# Minibinder mutations against an archaeal nascent polypeptide-associated complex protein

A helix-borne arginine stands out among the methionines of this site on the nascent polypeptide-associated complex protein from Archaea. The starting design, a 68-residue minibinder, met that arginine with acidic residues and laid its β-strands across the neighboring nonpolar surface. All structures and binding effects described here were computed, not measured.

Target sequence: MLGRKMSPRALARTLKRMGITVKEIPDATEVTIRTGTEIIVIEEPKIQVMKMQGEEIFQITGKTVRKPLVVEERIEIPDEDVKLVAEQVGCSLEEAEKALIESKGDIAEAIIRLRAEKK

Starting binder: EEEWEYENSFNHRGKDEDGNKYYVETRTYKSKDSDRIRLVMNIYTEDGYIHAEFEDGDVVYAEEKERQ

This is the structural model for those sequences.
């Protein structure tokens, strides 16, 4: 059997004629896979992609963390913050609470959003 | 010396730009010692066979053999 070593460039040219590429995705910081039951995060991954005539196949390795799907629960907003926003803007407590929830508890942002709505 | 654990295989049949048939067998491995990944690829063509090895997307070895 007669074999001959191929250079990386010769290999790449041959693979390209076959519609095949193999590449690394450099500088990836994470891969996130959202499933119907969990979120999978692969941290500081090594990622290789093999493309074969319209299909891409990813090989991924790294530290894997599995998290449940986050069910957004009610953000606890102190009653005094709701009253503060409502007083500053002149809106209902319900409107102030909704704005605070949308602003993740940030009073200044909630006030800005509510004031923008009244322009 | 790095120790490699087999992960998966993927095989594919196709045609090159000239319509010549080829068959590709791949095997993927991950390092037991680090986060490195390895791909071994064997391509069978009408004229012979190509063997290529990749680590982290880089070619680390390749050869071709003509059908005798």

Each round mutated the baseline, the best binder so far. Residues belong to the binder unless identified as the target's.

## Round 1

Y22L, T26A and E64D together scored level with the baseline, which was retained. L22 still touched target M18 but lacked the tyrosine's hydrogen bonds, and A26 no longer reached target M50. D64 kept the backbone hydrogen bond to target R4 but lost the salt bridge. New packing by V24 and M41 may have compensated.

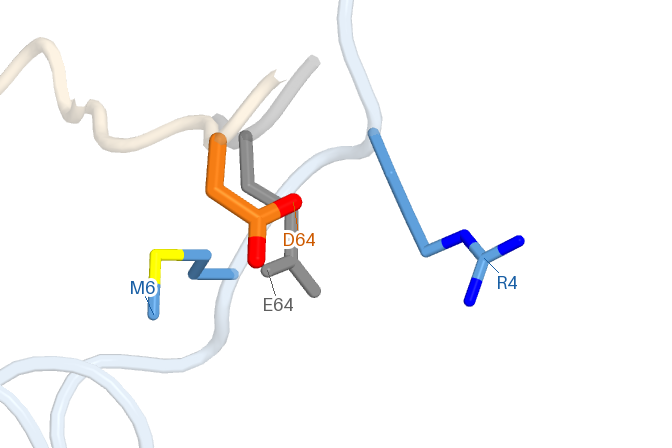
E64D beside target R4 and M6, with the old side chain gray, the new one orange and target residues blue, as in all close-ups. Dashes in these pictures mark polar contacts in a single prediction; the discussion ignores those that don't recur across predictions.

## Round 2

K15D, R38K and F54M ranked worse and were discarded. Position 15 bonded to target Q53 through its backbone either way, and position 38 made no stable contact. In the fourth strand, M54 kept target V22 but lost target L11, as did A62. Poorer cover of that leucine may have contributed, but no mutation was isolated.

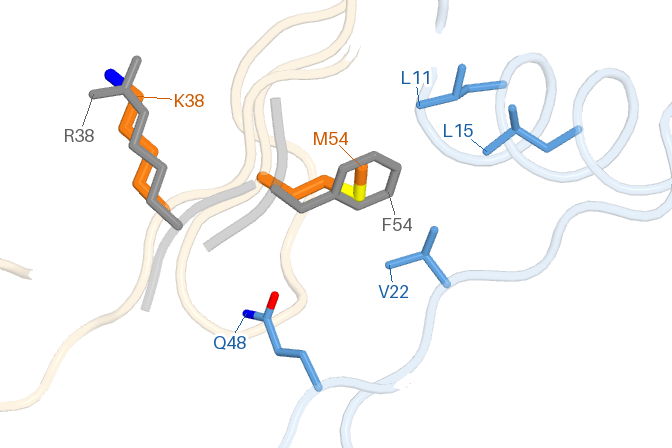
F54M and R38K with target L11, L15, V22 and Q48.

## Round 3

D18E left the ranking essentially unchanged and was not kept. The longer loop side chain gave up its salt bridge to target R17, suggesting that this pairing added little or was offset by a new contact between K30 and target T61.

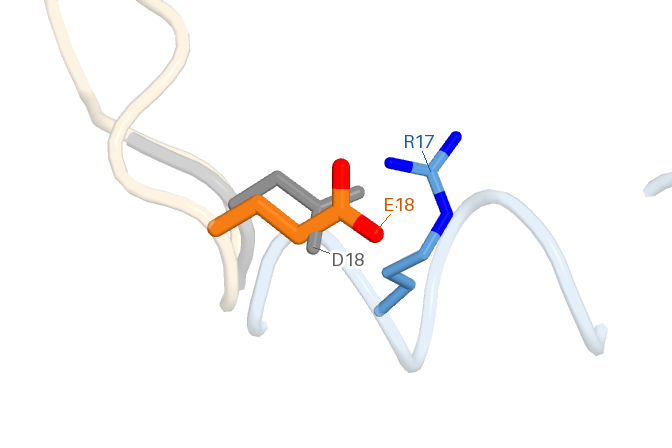
D18E near target R17.

## Round 4

H12R had a positive predicted effect and entered the baseline. This first-strand position still packed against target M52 and now formed a salt bridge with target E55, while V24 also reached the methionine. A long, cationic side chain probably suited a spot where a nonpolar residue adjoins an acid.

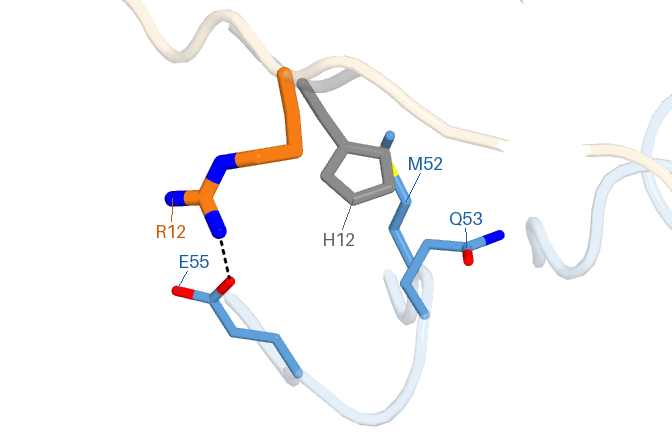
H12R with target M52, Q53 and E55.

## Round 5

R13Y with R38N ranked alongside the baseline and was set aside. Both strand positions only grazed the target before and after, 13 at target M52 and 38 around target Q48, which may explain why removing their charges mattered little.

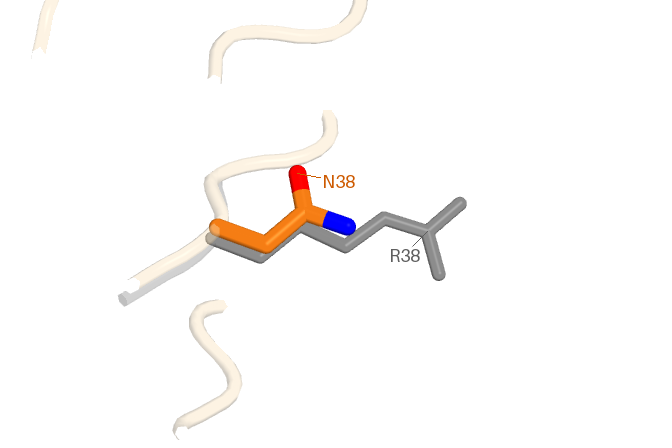
R38N, with no target residue near enough to be drawn.

## Round 6

E17D, T28F and D56N scored above the baseline and were carried forward. In the second strand, threonine had touched only target Q59, whereas F28 also covered target I57. D17 preserved the backbone hydrogen bond to target R17, and N56 remained peripheral. The added nonpolar packing was a plausible cause, although the mutations were not separated.

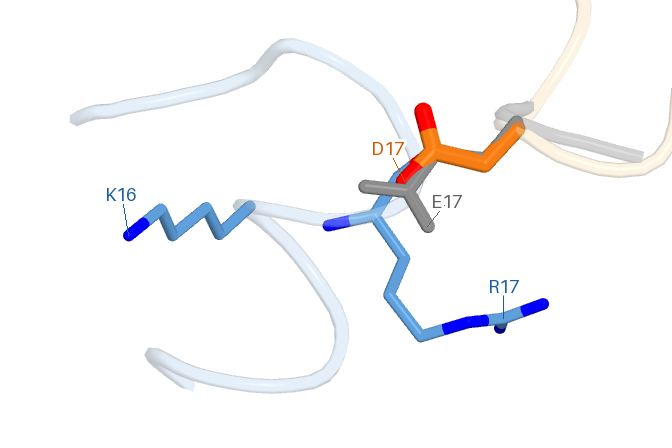
E17D beside target K16 and R17.

## Round 7

F10Y, D18E and Y22L had a neutral predicted effect and were dropped. Y10 packed against target M50, M52 and I57 and hydrogen-bonded to target E55. E18 again lost its salt bridge, and L22 kept only target M18. Gains and losses may have cancelled, or each may have been small.

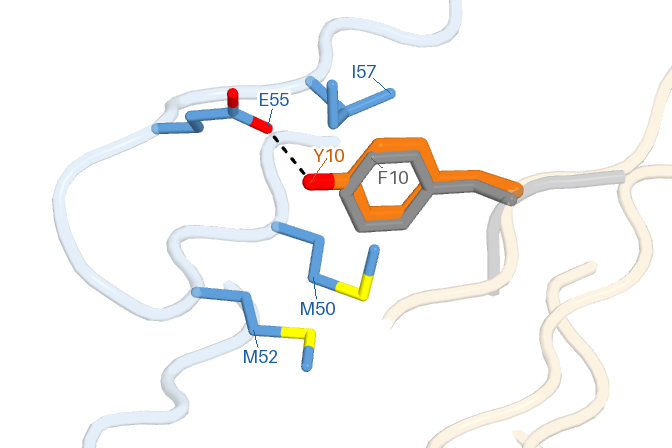
F10Y among target M50, M52, E55 and I57.

## Round 8

With K15E, F54I and E66R, the ranking held steady, so the baseline stood. E15 retained the backbone bond to target Q53, and position 66 stayed clear of the target. I54 kept target V22 but lost target L11. That loss was tolerable here, so it was unlikely to explain round 2 by itself.

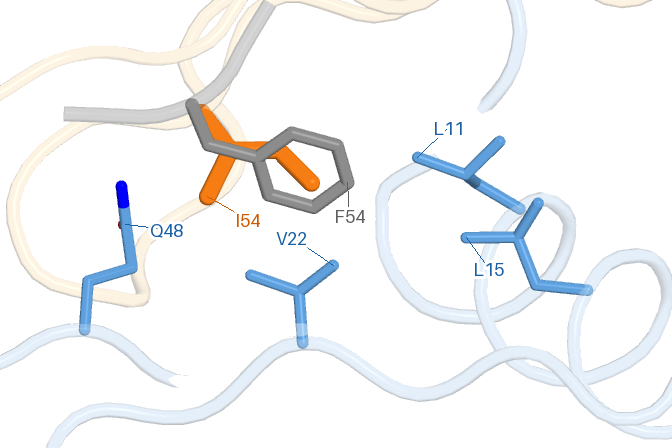
F54I with target L11, L15, V22 and Q48.

## Round 9

F10W and R13V tied with the baseline and were not adopted. The larger ring added target M52 to its contacts with target M50, E55 and I57, while V13 remained marginal. Phenylalanine apparently covered this patch well enough already.

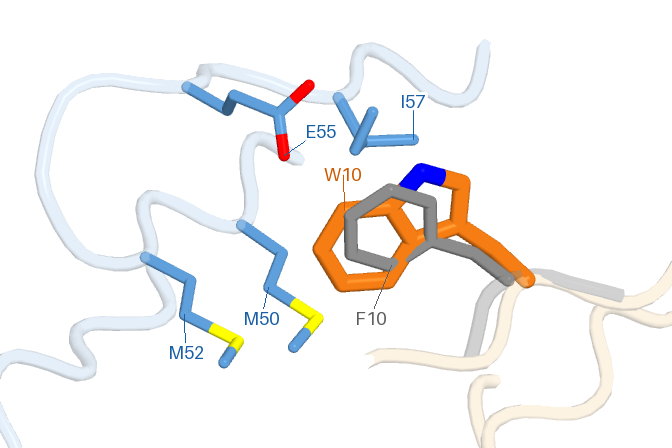
F10W against target M50, M52, E55 and I57.

## Round 10

E7Y, A52L and F54L made predicted binding much weaker and were rejected. Y7 kept a hydrogen bond to target Q59 and added packing there and on target T61. L52 touched target L11 as alanine had, while L54 lost it. Elsewhere, F28 left target I57, and Y29 lost its backbone bond to target Q59. Bulkier residues at 7 or 52 may have shifted the sheet, but the contacts did not identify the cause.

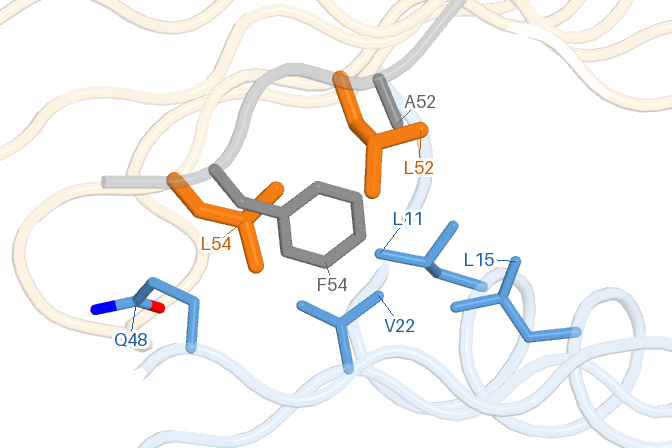
F54L and A52L near target L11, L15, V22 and Q48.

## Round 11

K65R made no appreciable difference to the score and was left out. In the fifth strand, lysine had packed against target L2 and G3, whereas arginine touched only the glycine. Neither formed a salt bridge, suggesting little role for the charge.

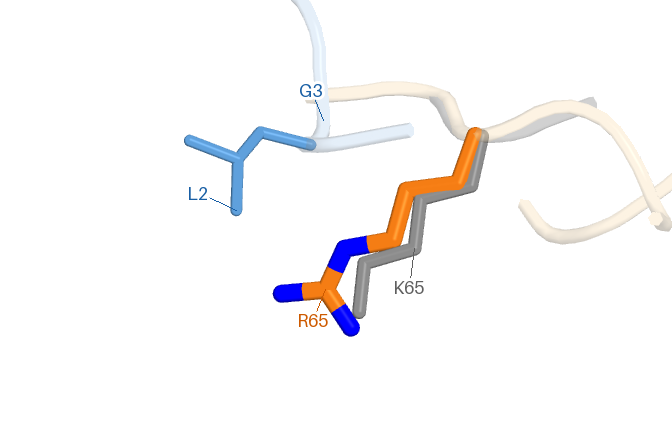
K65R beside target L2 and G3.

## Round 12

E7N, D18N and K65L were far inferior by the score and were abandoned. The binder could not be placed reliably, so no new contacts could be read. In the baseline, these positions had engaged target Q59, R17 and L2/G3, respectively. Position 7 had also changed in round 10, making it a suspect, though never tested alone.

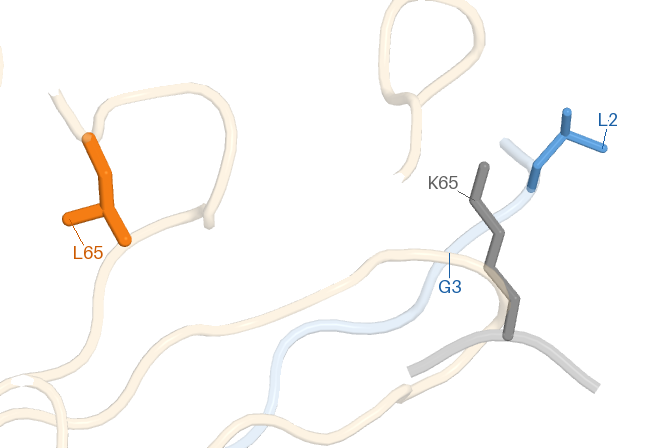
K65L near target L2 and G3, with the variant superimposed on the earlier design's pose.

## Round 13

I37L and K65F gave stronger predicted binding, and both joined the baseline. In the third strand, L37 kept the isoleucine's contacts with target K46, I47, Q48, Q59 and T61. F65 reached target M1 as well as L2 and G3. An aromatic ring probably suited this nonpolar N-terminus, although a better fit of L37 could also have contributed.

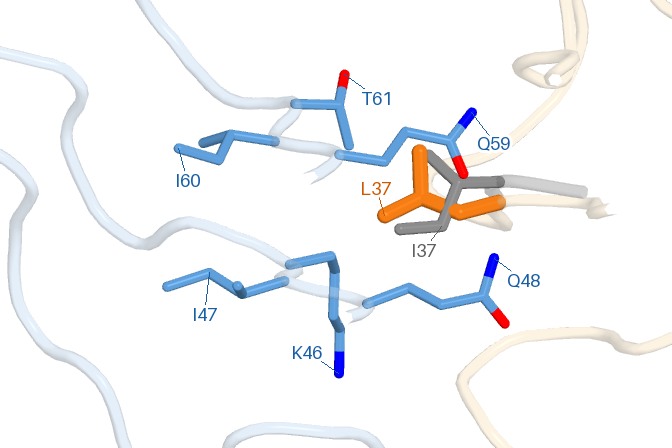
I37L among target K46, I47, Q48, Q59, I60 and T61.

## Round 14

D17F with F28L scored far below the baseline and was not retained. F17 kept the backbone bond to target R17 and added contact with target G19, but removed a negative charge beside the arginine. L28 lost target I57, E7 lost its bond to target Q59, and F10 shed part of its packing. Either the missing charge or the smaller residue at 28 could have been responsible.

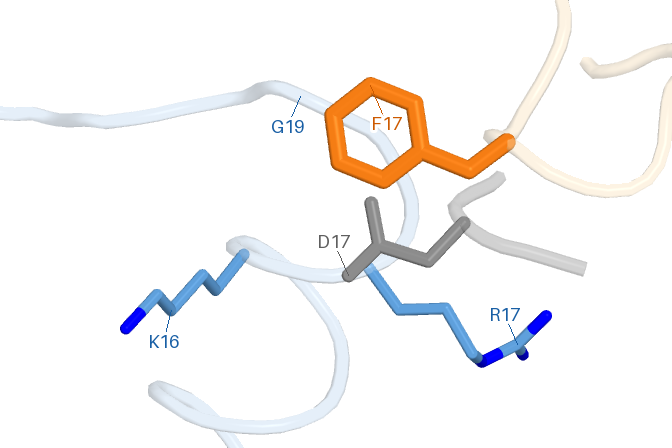
D17F with target K16, R17 and G19.

## Round 15

R12K ranked on a par with the baseline, and arginine stayed. Lysine preserved both the packing on target M52 and the salt bridge to target E55, supporting the inference that length and positive charge were what mattered.

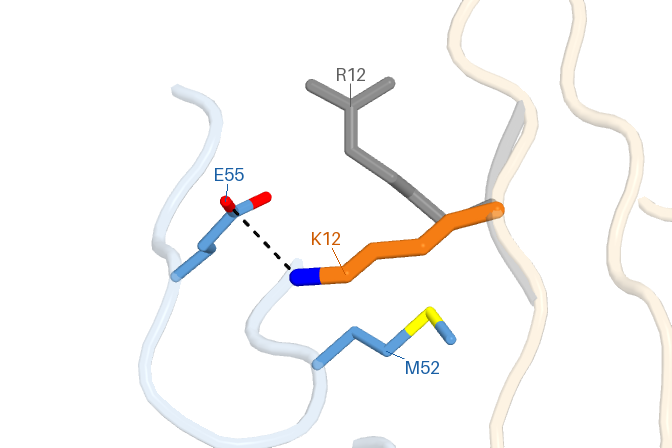
R12K beside target M52 and E55.

## Round 16

V24I scored about the same as the baseline and was passed over. Both side chains packed against target M52 from the second strand, and the extra carbon found no new partner. M41 lost contact with target I20.

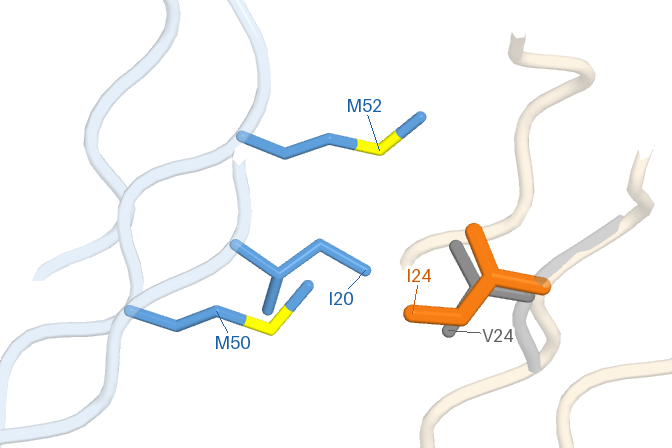
V24I near target I20, M50 and M52.

## The design and its site

The best design came from round 13 and carried H12R, E17D, T28F, I37L, D56N and K65F. It ranked far better than the start, with a confidently predicted interface.

Final binder: EEEWEYENSFNRRGKDDDGNKYYVETRFYKSKDSDRLRLVMNIYTEDGYIHAEFENGDVVYAEEFERQ

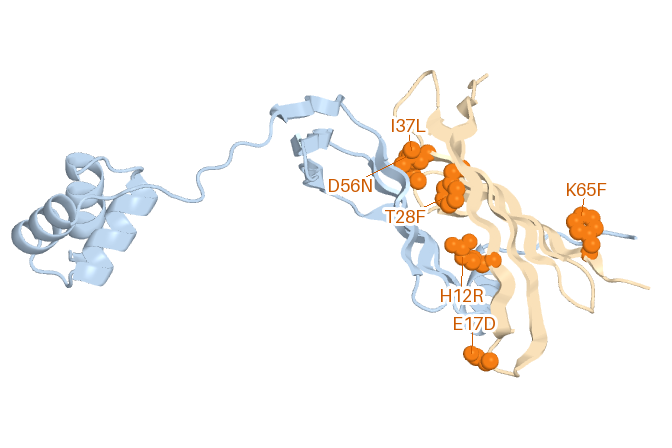
The complete final complex, with the target pale blue, the binder pale orange and side chains that differ from the start as orange spheres.

The predictions favored a long, positive side chain at 12, packed on target M52 and paired with target E55; this was the only gain isolated to a single mutation. Evidence from combined mutations favored phenylalanine at 28 over target I57 and Q59, leucine at 37 against the target's strands, and phenylalanine at 65 on its N-terminus. Position 10 accepted each aromatic residue tried over target M50 and I57, and valine sufficed at 24.

Backbone hydrogen bonds from 17 to target R17, and from 62 and 64 to target M6 and R4, helped frame the modelled interface. By contrast, the salt bridges from 18 and 64 and the hydrogen bonds of Y22 appeared dispensable, and changes at peripheral positions 13, 38 and 66 brought no evident gain.

The predictions argued for keeping E7 at target Q59, an acid at 17, a small residue at 52 beside target L11, and F54 over target L11 and V22, although isoleucine was tolerated at 54. They disfavored replacing E7, enlarging A52, placing an aromatic at 17 or shrinking F28, but each of these warnings rested on mutations made in combination.